# Substitutions in a minibinder against a bacterial ArsR-type protein

The target was a bacterial HTH arsR-type domain-containing protein: MDEVFKALADASRRSLLDRLHARNGQTLLELCDGLAMTRQAVTKHLGILEDANLVTTLKHGREKLHYLNPVPIHEIGERWIRKFERSKLAALSELKRQLEKRDA

The starting design was a 92-residue minibinder: SEGDVKKLNPEEKKELRAFADKELEKLVKMDDKIEEQMRKAREAGDEEELKRVKEKKEDLEDAMILAVLMLLSPEPELYIQGYEAAMAAVNQ

Folding the sequences together gives this model.
């Protein structure tokens, strides 16, 4: 969780994720095309994104292709939704307790 | 505002995302400090301080989640009220 927040706390890294969302399966050279960043900077950012599991790679021949992995982003969204589900679980637990009193 | 989520035009969404970008950078730094405070409390065996810092950590994590949702959602306005509430709890 903490690595995902740190990885997302940079506008350049978010821009790279947007590029992969628009077109998945890109080489480093393709991702660098049209960016103001150096190849070294893009390589460093991709490493941070890979370490956070926001980017995965696949070797296809001599090329390394980069893919957006949306799972950590979905987990962030689900954590927020789960707060409301905890409130529902508390309400269901109280209802269950009341139903058990009725049976008794 | 009317107390409900207001529809934002593209320029207003850009401004809100710029705000969220700055906030997320700040929150990540605060999280580093909270982790240090938790480490110190554990080493000292200070269970009251550890409980206090853990509660602050939870509020901070909520704020970070909402900042990310404002940055990544096509409708960032949905998350600003929750963000403000989370930050009020963090700043207590």
């Amino acid at each position: 969780m903490d690595e995902v927040f740190k990885a997302l706390a940079d506008a350049s890294r978010r821009s790279l994720l947007d590029r992969l969302h628009a077109r998945n399966g890109q080489t480093l050279l393709e991702l660098c095309d049209g960016l103001a960043m150096t190849r070294q900077a893009v390589t460093k950012h991709l490493g941070i994104l890979e370490d956070a599991n926001l980017v995965t790679t696949l070797k296809h021949g001599r090329e390394k292709l980069h893919y957006l992995n949306p799972v950590p982003i979905h987990e962030i969204g689900e954590r927020w939704i789960r707060k409301f589900e905890r409130s529902k679980l508390a309400a269901l637990s109280e209802l269950k307790r009341q139903l058990e009193k009725r049976d008794a | 505002s009317e107390g409900d989520v207001k529809k934002l035009n593209p320029e207003e969404k850009k401004e809100l995302r710029a705000f969220a970008d700055k906030e997320l950078e700040k929150l990540v730094k605060m999280d580093d400090k909270i982790e240090e405070q938790m480490r110190k409390a554990r080493e000292a065996g200070d269970e009251e301080e550890l409980k206090r810092v853990k509660e602050k950590k939870e509020d901070l994590e909520d704020a970070m989640i909402l900042a990310v949702l404002m940055l990544l959602s096509p409708e960032p306005e949905l998350y600003i009220q929750g963000y403000e509430a989370a930050m009020a709890a963090v700043n207590q």

The target site was mostly helical, with a hydrophobic surface (Phe5, Leu8, Ala9, Ile73, Ile76 and Trp80) accompanied by charged residues (Asp2, Lys6, Arg14, Arg79 and Lys83). The binder met it with helices 1 and 2. All structures and binding outcomes here came from computation rather than experiment.

## Round 1: aspartate 32 to glutamate

Benchmarked against the starting design, the Glu32 variant ranked about equally for predicted binding. On binder helix 1, Asp32 had formed a salt bridge with target Lys6, which the longer glutamate only grazed. The start remained the current lead.

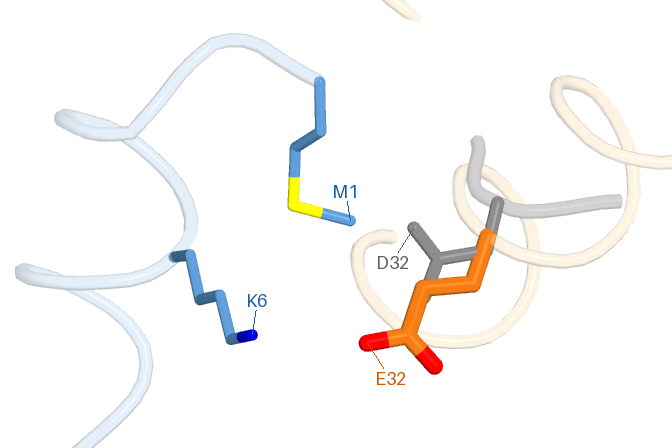
Aspartate 32 (gray) to glutamate (orange), with target Met1 and Lys6 in blue. Only one of the repeated predictions is pictured each time, with dashes for its possible hydrogen bonds; the text follows the consensus of the predictions, so the two can differ.

## Round 2: aspartate 32 to proline

The binder carrying Pro32 roughly matched the current lead in modelled binding and was not kept. Proline made no lasting target contact, suggesting that the bridge to target Lys6 contributed little.

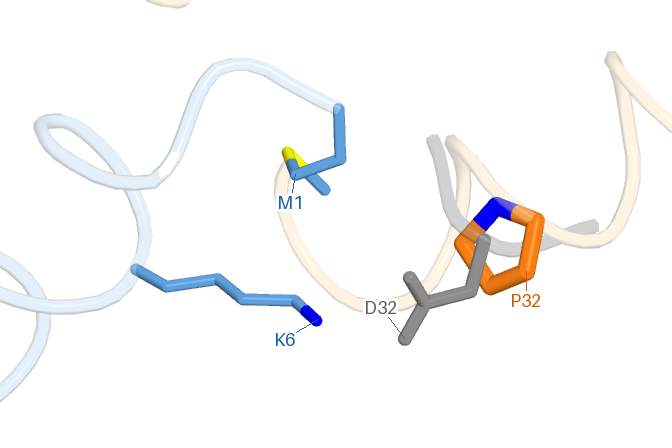
Aspartate 32 to proline, with target Met1 and Lys6.

## Round 3: lysine 56 to arginine

As for the Arg56 variant, it was predicted to bind about as well as the current lead. Neither side chain at this helix 2 position engaged the target consistently, and lysine stayed.

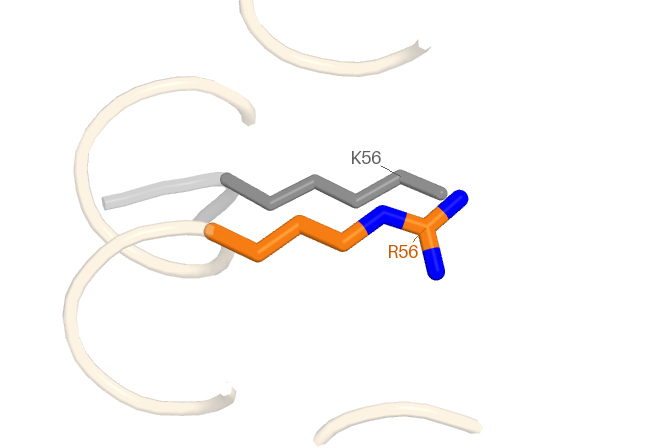
Lysine 56 to arginine, with no target residue near enough to draw.

## Round 4: leucine 71 to asparagine

With Asn71 in place, the binder fell far below the current lead in predicted binding. Leu71, on helix 2, had rested against target Arg14, whereas the variant could not be placed reliably. Arginine has a hydrocarbon stem, which a short polar amide would probably cover poorly.

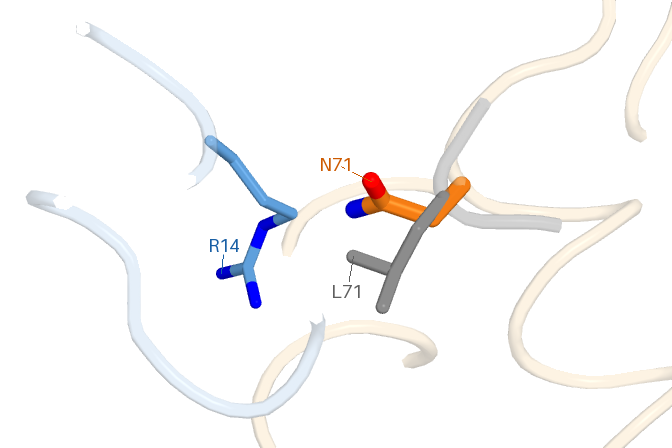
Leucine 71 to asparagine, beside target Arg14.

## Round 5: leucine 71 to valine

Giving the binder Val71 resulted in a predicted loss of binding against the current lead, and the complex was again uncertain. Valine is nonpolar, perhaps explaining the milder penalty, but it may have been too short to reach target Arg14. Leucine stayed.

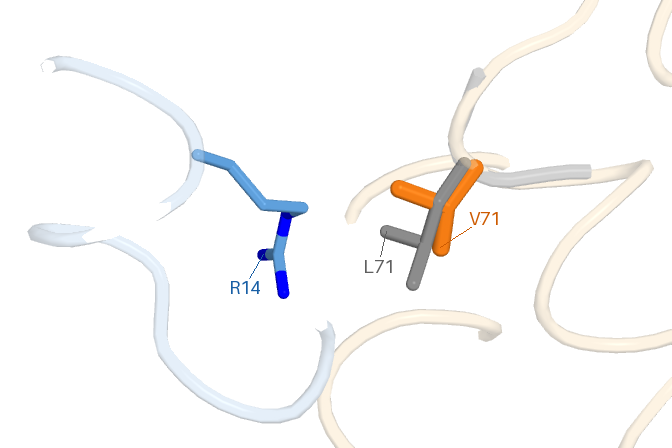
Leucine 71 to valine, beside target Arg14.

## Round 6: valine 68 to tyrosine

In comparison to the current lead, the Tyr68 binder showed a large loss of computed affinity. Val68, on helix 2, had nestled among target Phe5, Leu8 and Ile76. No dependable arrangement emerged with tyrosine, whose ring was probably too bulky for that space.

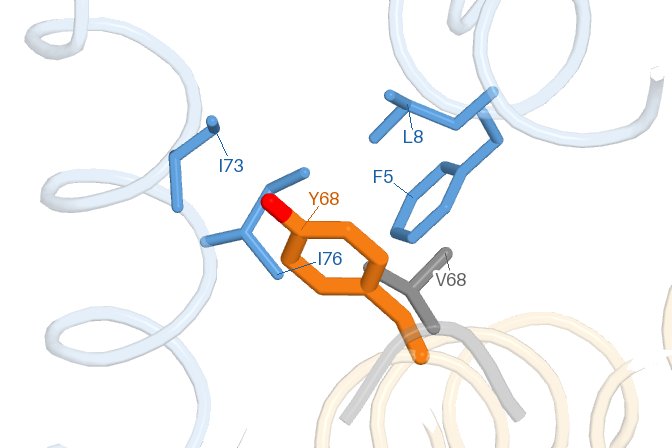
Valine 68 to tyrosine, with target Phe5, Leu8, Ile73 and Ile76.

## Round 7: aspartate 21 to glutamine and leucine 69 to serine

Set against the current lead, the variant with Gln21 and Ser69 ranked far lower for predicted binding. Binder Asp21 had formed a salt bridge with target Arg14, and binder Leu69 had lain against target Trp80. The new geometry was unresolved, and the lost charge, the lost hydrophobic surface or both could have been responsible.

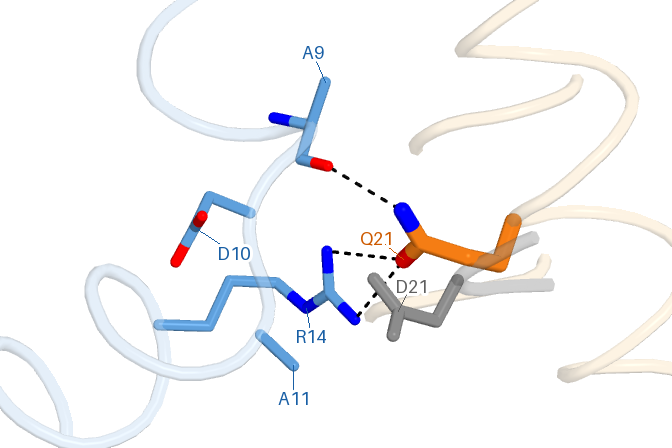
Aspartate 21 to glutamine, with target Ala9, Asp10, Ala11 and Arg14.

## Round 8: methionine 64 to alanine

The binder carrying Ala64 underperformed the current lead in modelled binding. Met64 had reached from helix 2 to target Phe5. The variant had no well-defined placement, plausibly because a lone methyl group could not cover that ring.

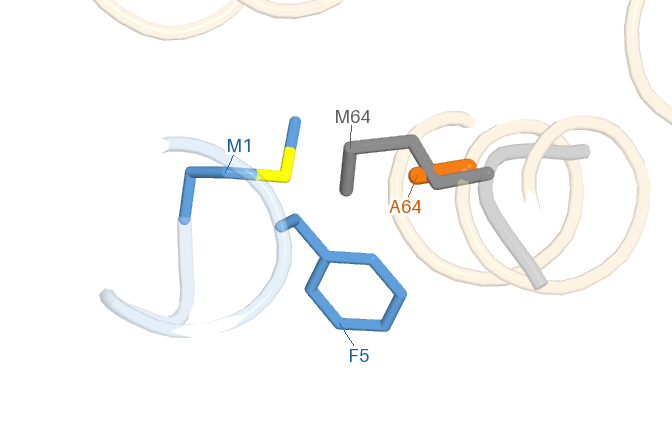
Methionine 64 to alanine, with target Met1 and Phe5.

## Round 9: glutamate 25 to lysine and leucine 72 to phenylalanine

The variant with Lys25 and Phe72 was predicted to bind far better and became the current lead. On helix 1, Lys25 settled against target Ala9, which glutamate had only brushed. On helix 2, Phe72 kept leucine's contact with target Ile73 and added Leu8 and Arg14. The broad ring may have filled spare room, but neither substitution was tested alone, so the credit could not be divided.

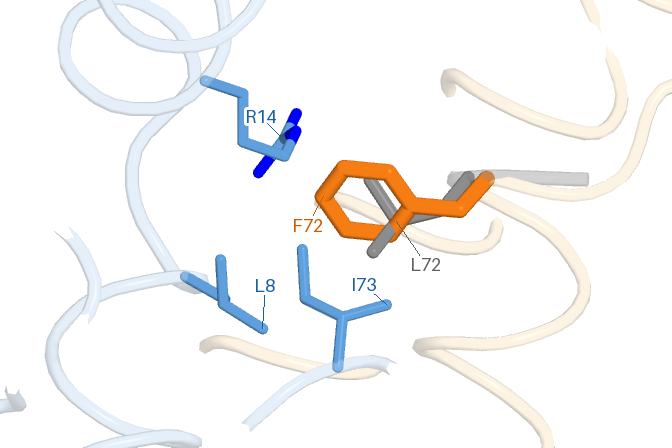
Leucine 72 to phenylalanine, with target Leu8, Arg14 and Ile73.

## Round 10: aspartate 62 to histidine and isoleucine 65 to leucine

With His62 and Leu65 in helix 2, predicted binding fell far short of the current lead. Position 62 exchanged its salt bridge to target Lys83 for contact with Trp80. Position 65 kept target Ile76 but traded Phe5 and Arg79 for Trp80. Binder Glu61 also lost its bridge to target Arg79, and binder Val68 lost target Ile76. The pair seemed to disturb the wider interface, though neither could be blamed individually.

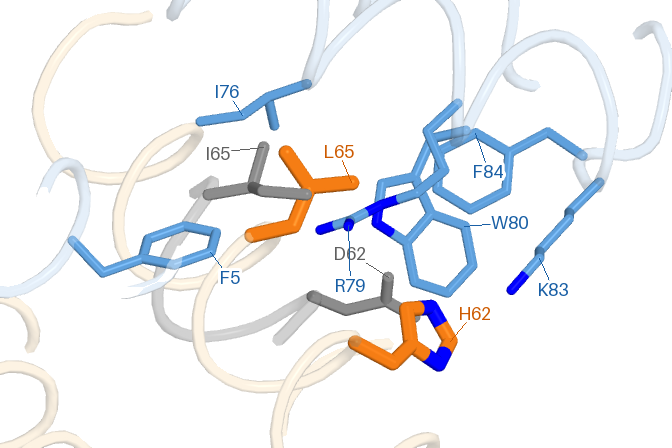
Aspartate 62 to histidine and isoleucine 65 to leucine, with target Phe5, Ile76, Arg79, Trp80 and Lys83.

## Round 11: valine 68 to tryptophan

Giving the current lead Trp68 resulted in a large predicted loss of binding. Valine's fit against target Phe5, Leu8 and Ile76 gave way to an uncertain complex. As with tyrosine, crowding was the likely cause.

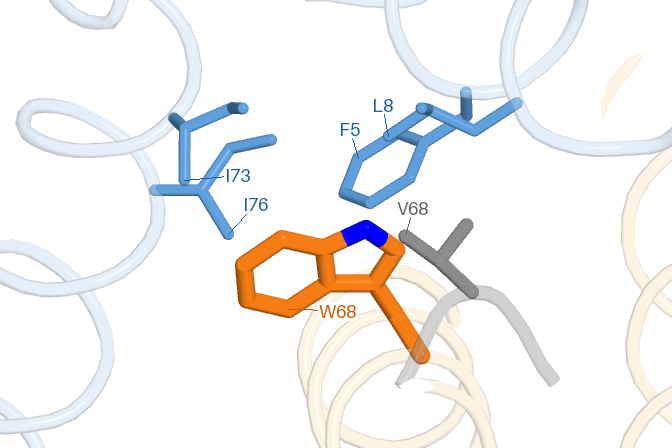
Valine 68 to tryptophan, with target Phe5, Leu8, Ile73 and Ile76.

## Round 12: aspartate 31 to leucine

Compared with the current lead, the Leu31 binder showed a gain in computed affinity and was carried forward. Asp31, on helix 1, had held a negative charge near target Asp2. Leucine lay against that residue instead, presumably relieving the repulsion, and binder Glu35 gained a salt bridge to target Lys6.

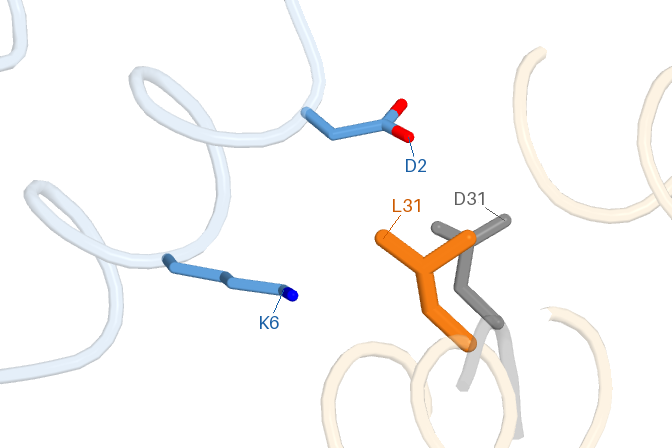
Aspartate 31 to leucine, with target Asp2 and Lys6.

## Round 13: glutamate 35 to glutamine

Benchmarked against the current lead, the Gln35 variant ranked higher for predicted binding and replaced it. Glu35, a turn further along helix 1, had paired with target Lys6 but sat near the like-charged Asp2. The neutral amide, which can both donate and accept hydrogen bonds, bonded to both, apparently outweighing the lost salt bridge.

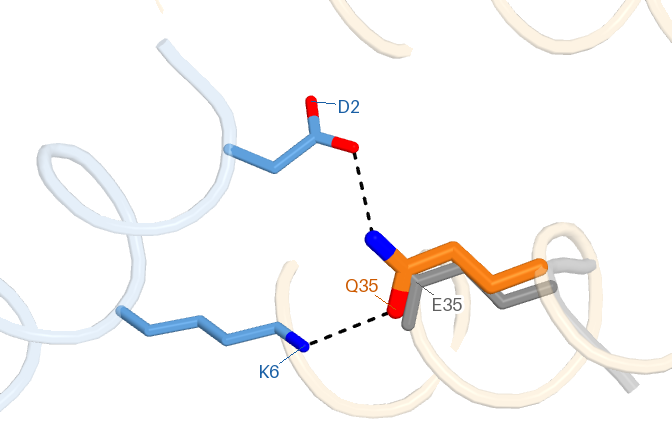
Glutamate 35 to glutamine, with target Asp2 and Lys6.

## Round 14: isoleucine 65 to glutamate

The binder carrying Glu65 roughly matched the current lead in modelled binding. Ile65 by then touched target Phe5, Ile76, Arg79 and Trp80. Glutamate kept the first two and formed salt bridges with target Arg79 and Lys83. Binder Leu69 gained target Ile76, while binder Glu61 lost its bridge to Arg79. Gains and losses may have cancelled, and isoleucine stayed.

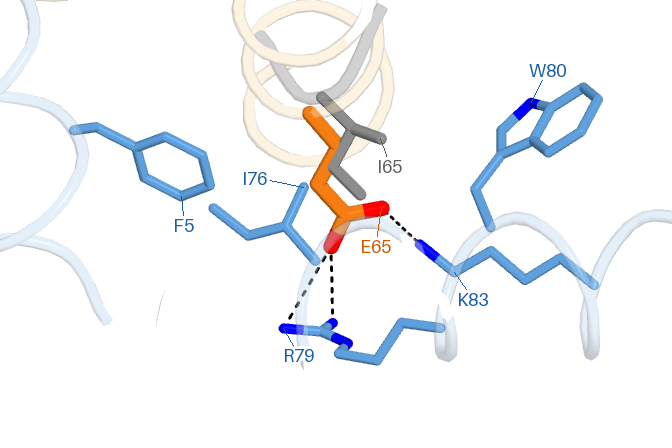
Isoleucine 65 to glutamate, with target Phe5, Ile76, Arg79, Trp80 and Lys83.

## Round 15: aspartate 59 to proline

As for the Pro59 variant, it was expected to bind about as well as the current lead and was set aside. Neither residue at this helix 2 position held a target contact. Proline usually strains a helix, and the contacts did not explain why no cost appeared.

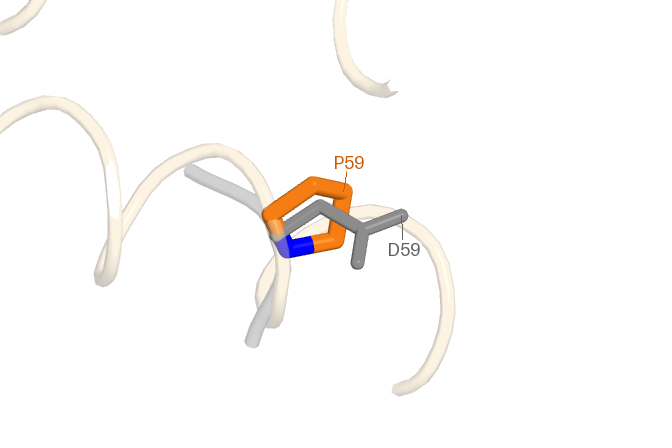
Aspartate 59 to proline, with no target residue near enough to draw.

## Round 16: glutamate 61 to aspartate

With Asp61 in place, the binder was about level with the current lead in predicted binding. The shorter acid on helix 2 leaned against target Arg79 and preserved that salt bridge, but remained near target Asp2. The charge balance looked unchanged, and glutamate stayed.

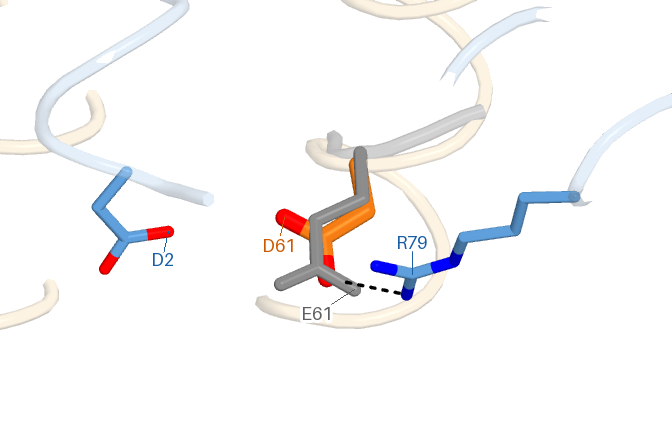
Glutamate 61 to aspartate, with target Asp2 and Arg79.

## The final design and what the target wanted

The best design came from round 13, carried Lys25, Leu31, Gln35 and Phe72, and ranked far above the start in predicted binding, with a confidently modelled interface: SEGDVKKLNPEEKKELRAFADKELKKLVKMLDKIQEQMRKAREAGDEEELKRVKEKKEDLEDAMILAVLMLFSPEPELYIQGYEAAMAAVNQ

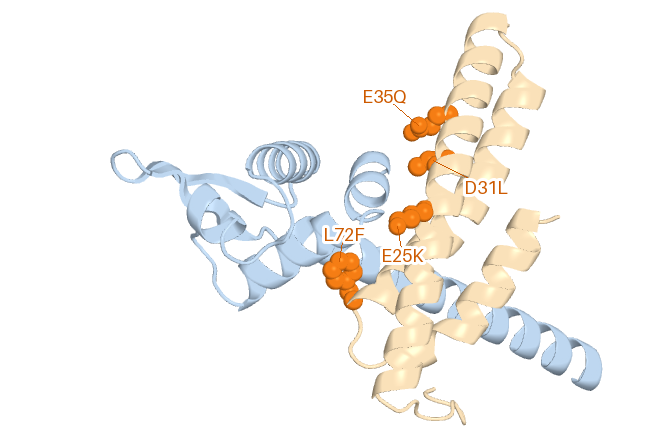
The final complex, with the target pale blue, the binder pale orange and side chains that differ from the start as orange spheres.

The predictions favored a closely fitted hydrophobic face on binder helix 2: a long side chain at 64 against target Phe5, a compact valine at 68, and leucine at 71 against target Arg14. They favored Phe72 and Lys25 as a pair. Near target Asp2, they preferred neutral residues to acids on helix 1, with leucine at 31 and a hydrogen-bonding amide at 35.

The changes to avoid were large aromatics at 68 and shorter side chains at 64 or 71, especially a polar one at 71. Binder Asp21, Asp62 and Leu69, facing target Arg14, Lys83 and Trp80 respectively, seemed worth keeping, although the evidence came only from paired substitutions. Position 65 accepted isoleucine or glutamate, both of which reached target Phe5, while 61 accepted either acid, and 32, 56 and 59 tolerated what was tried.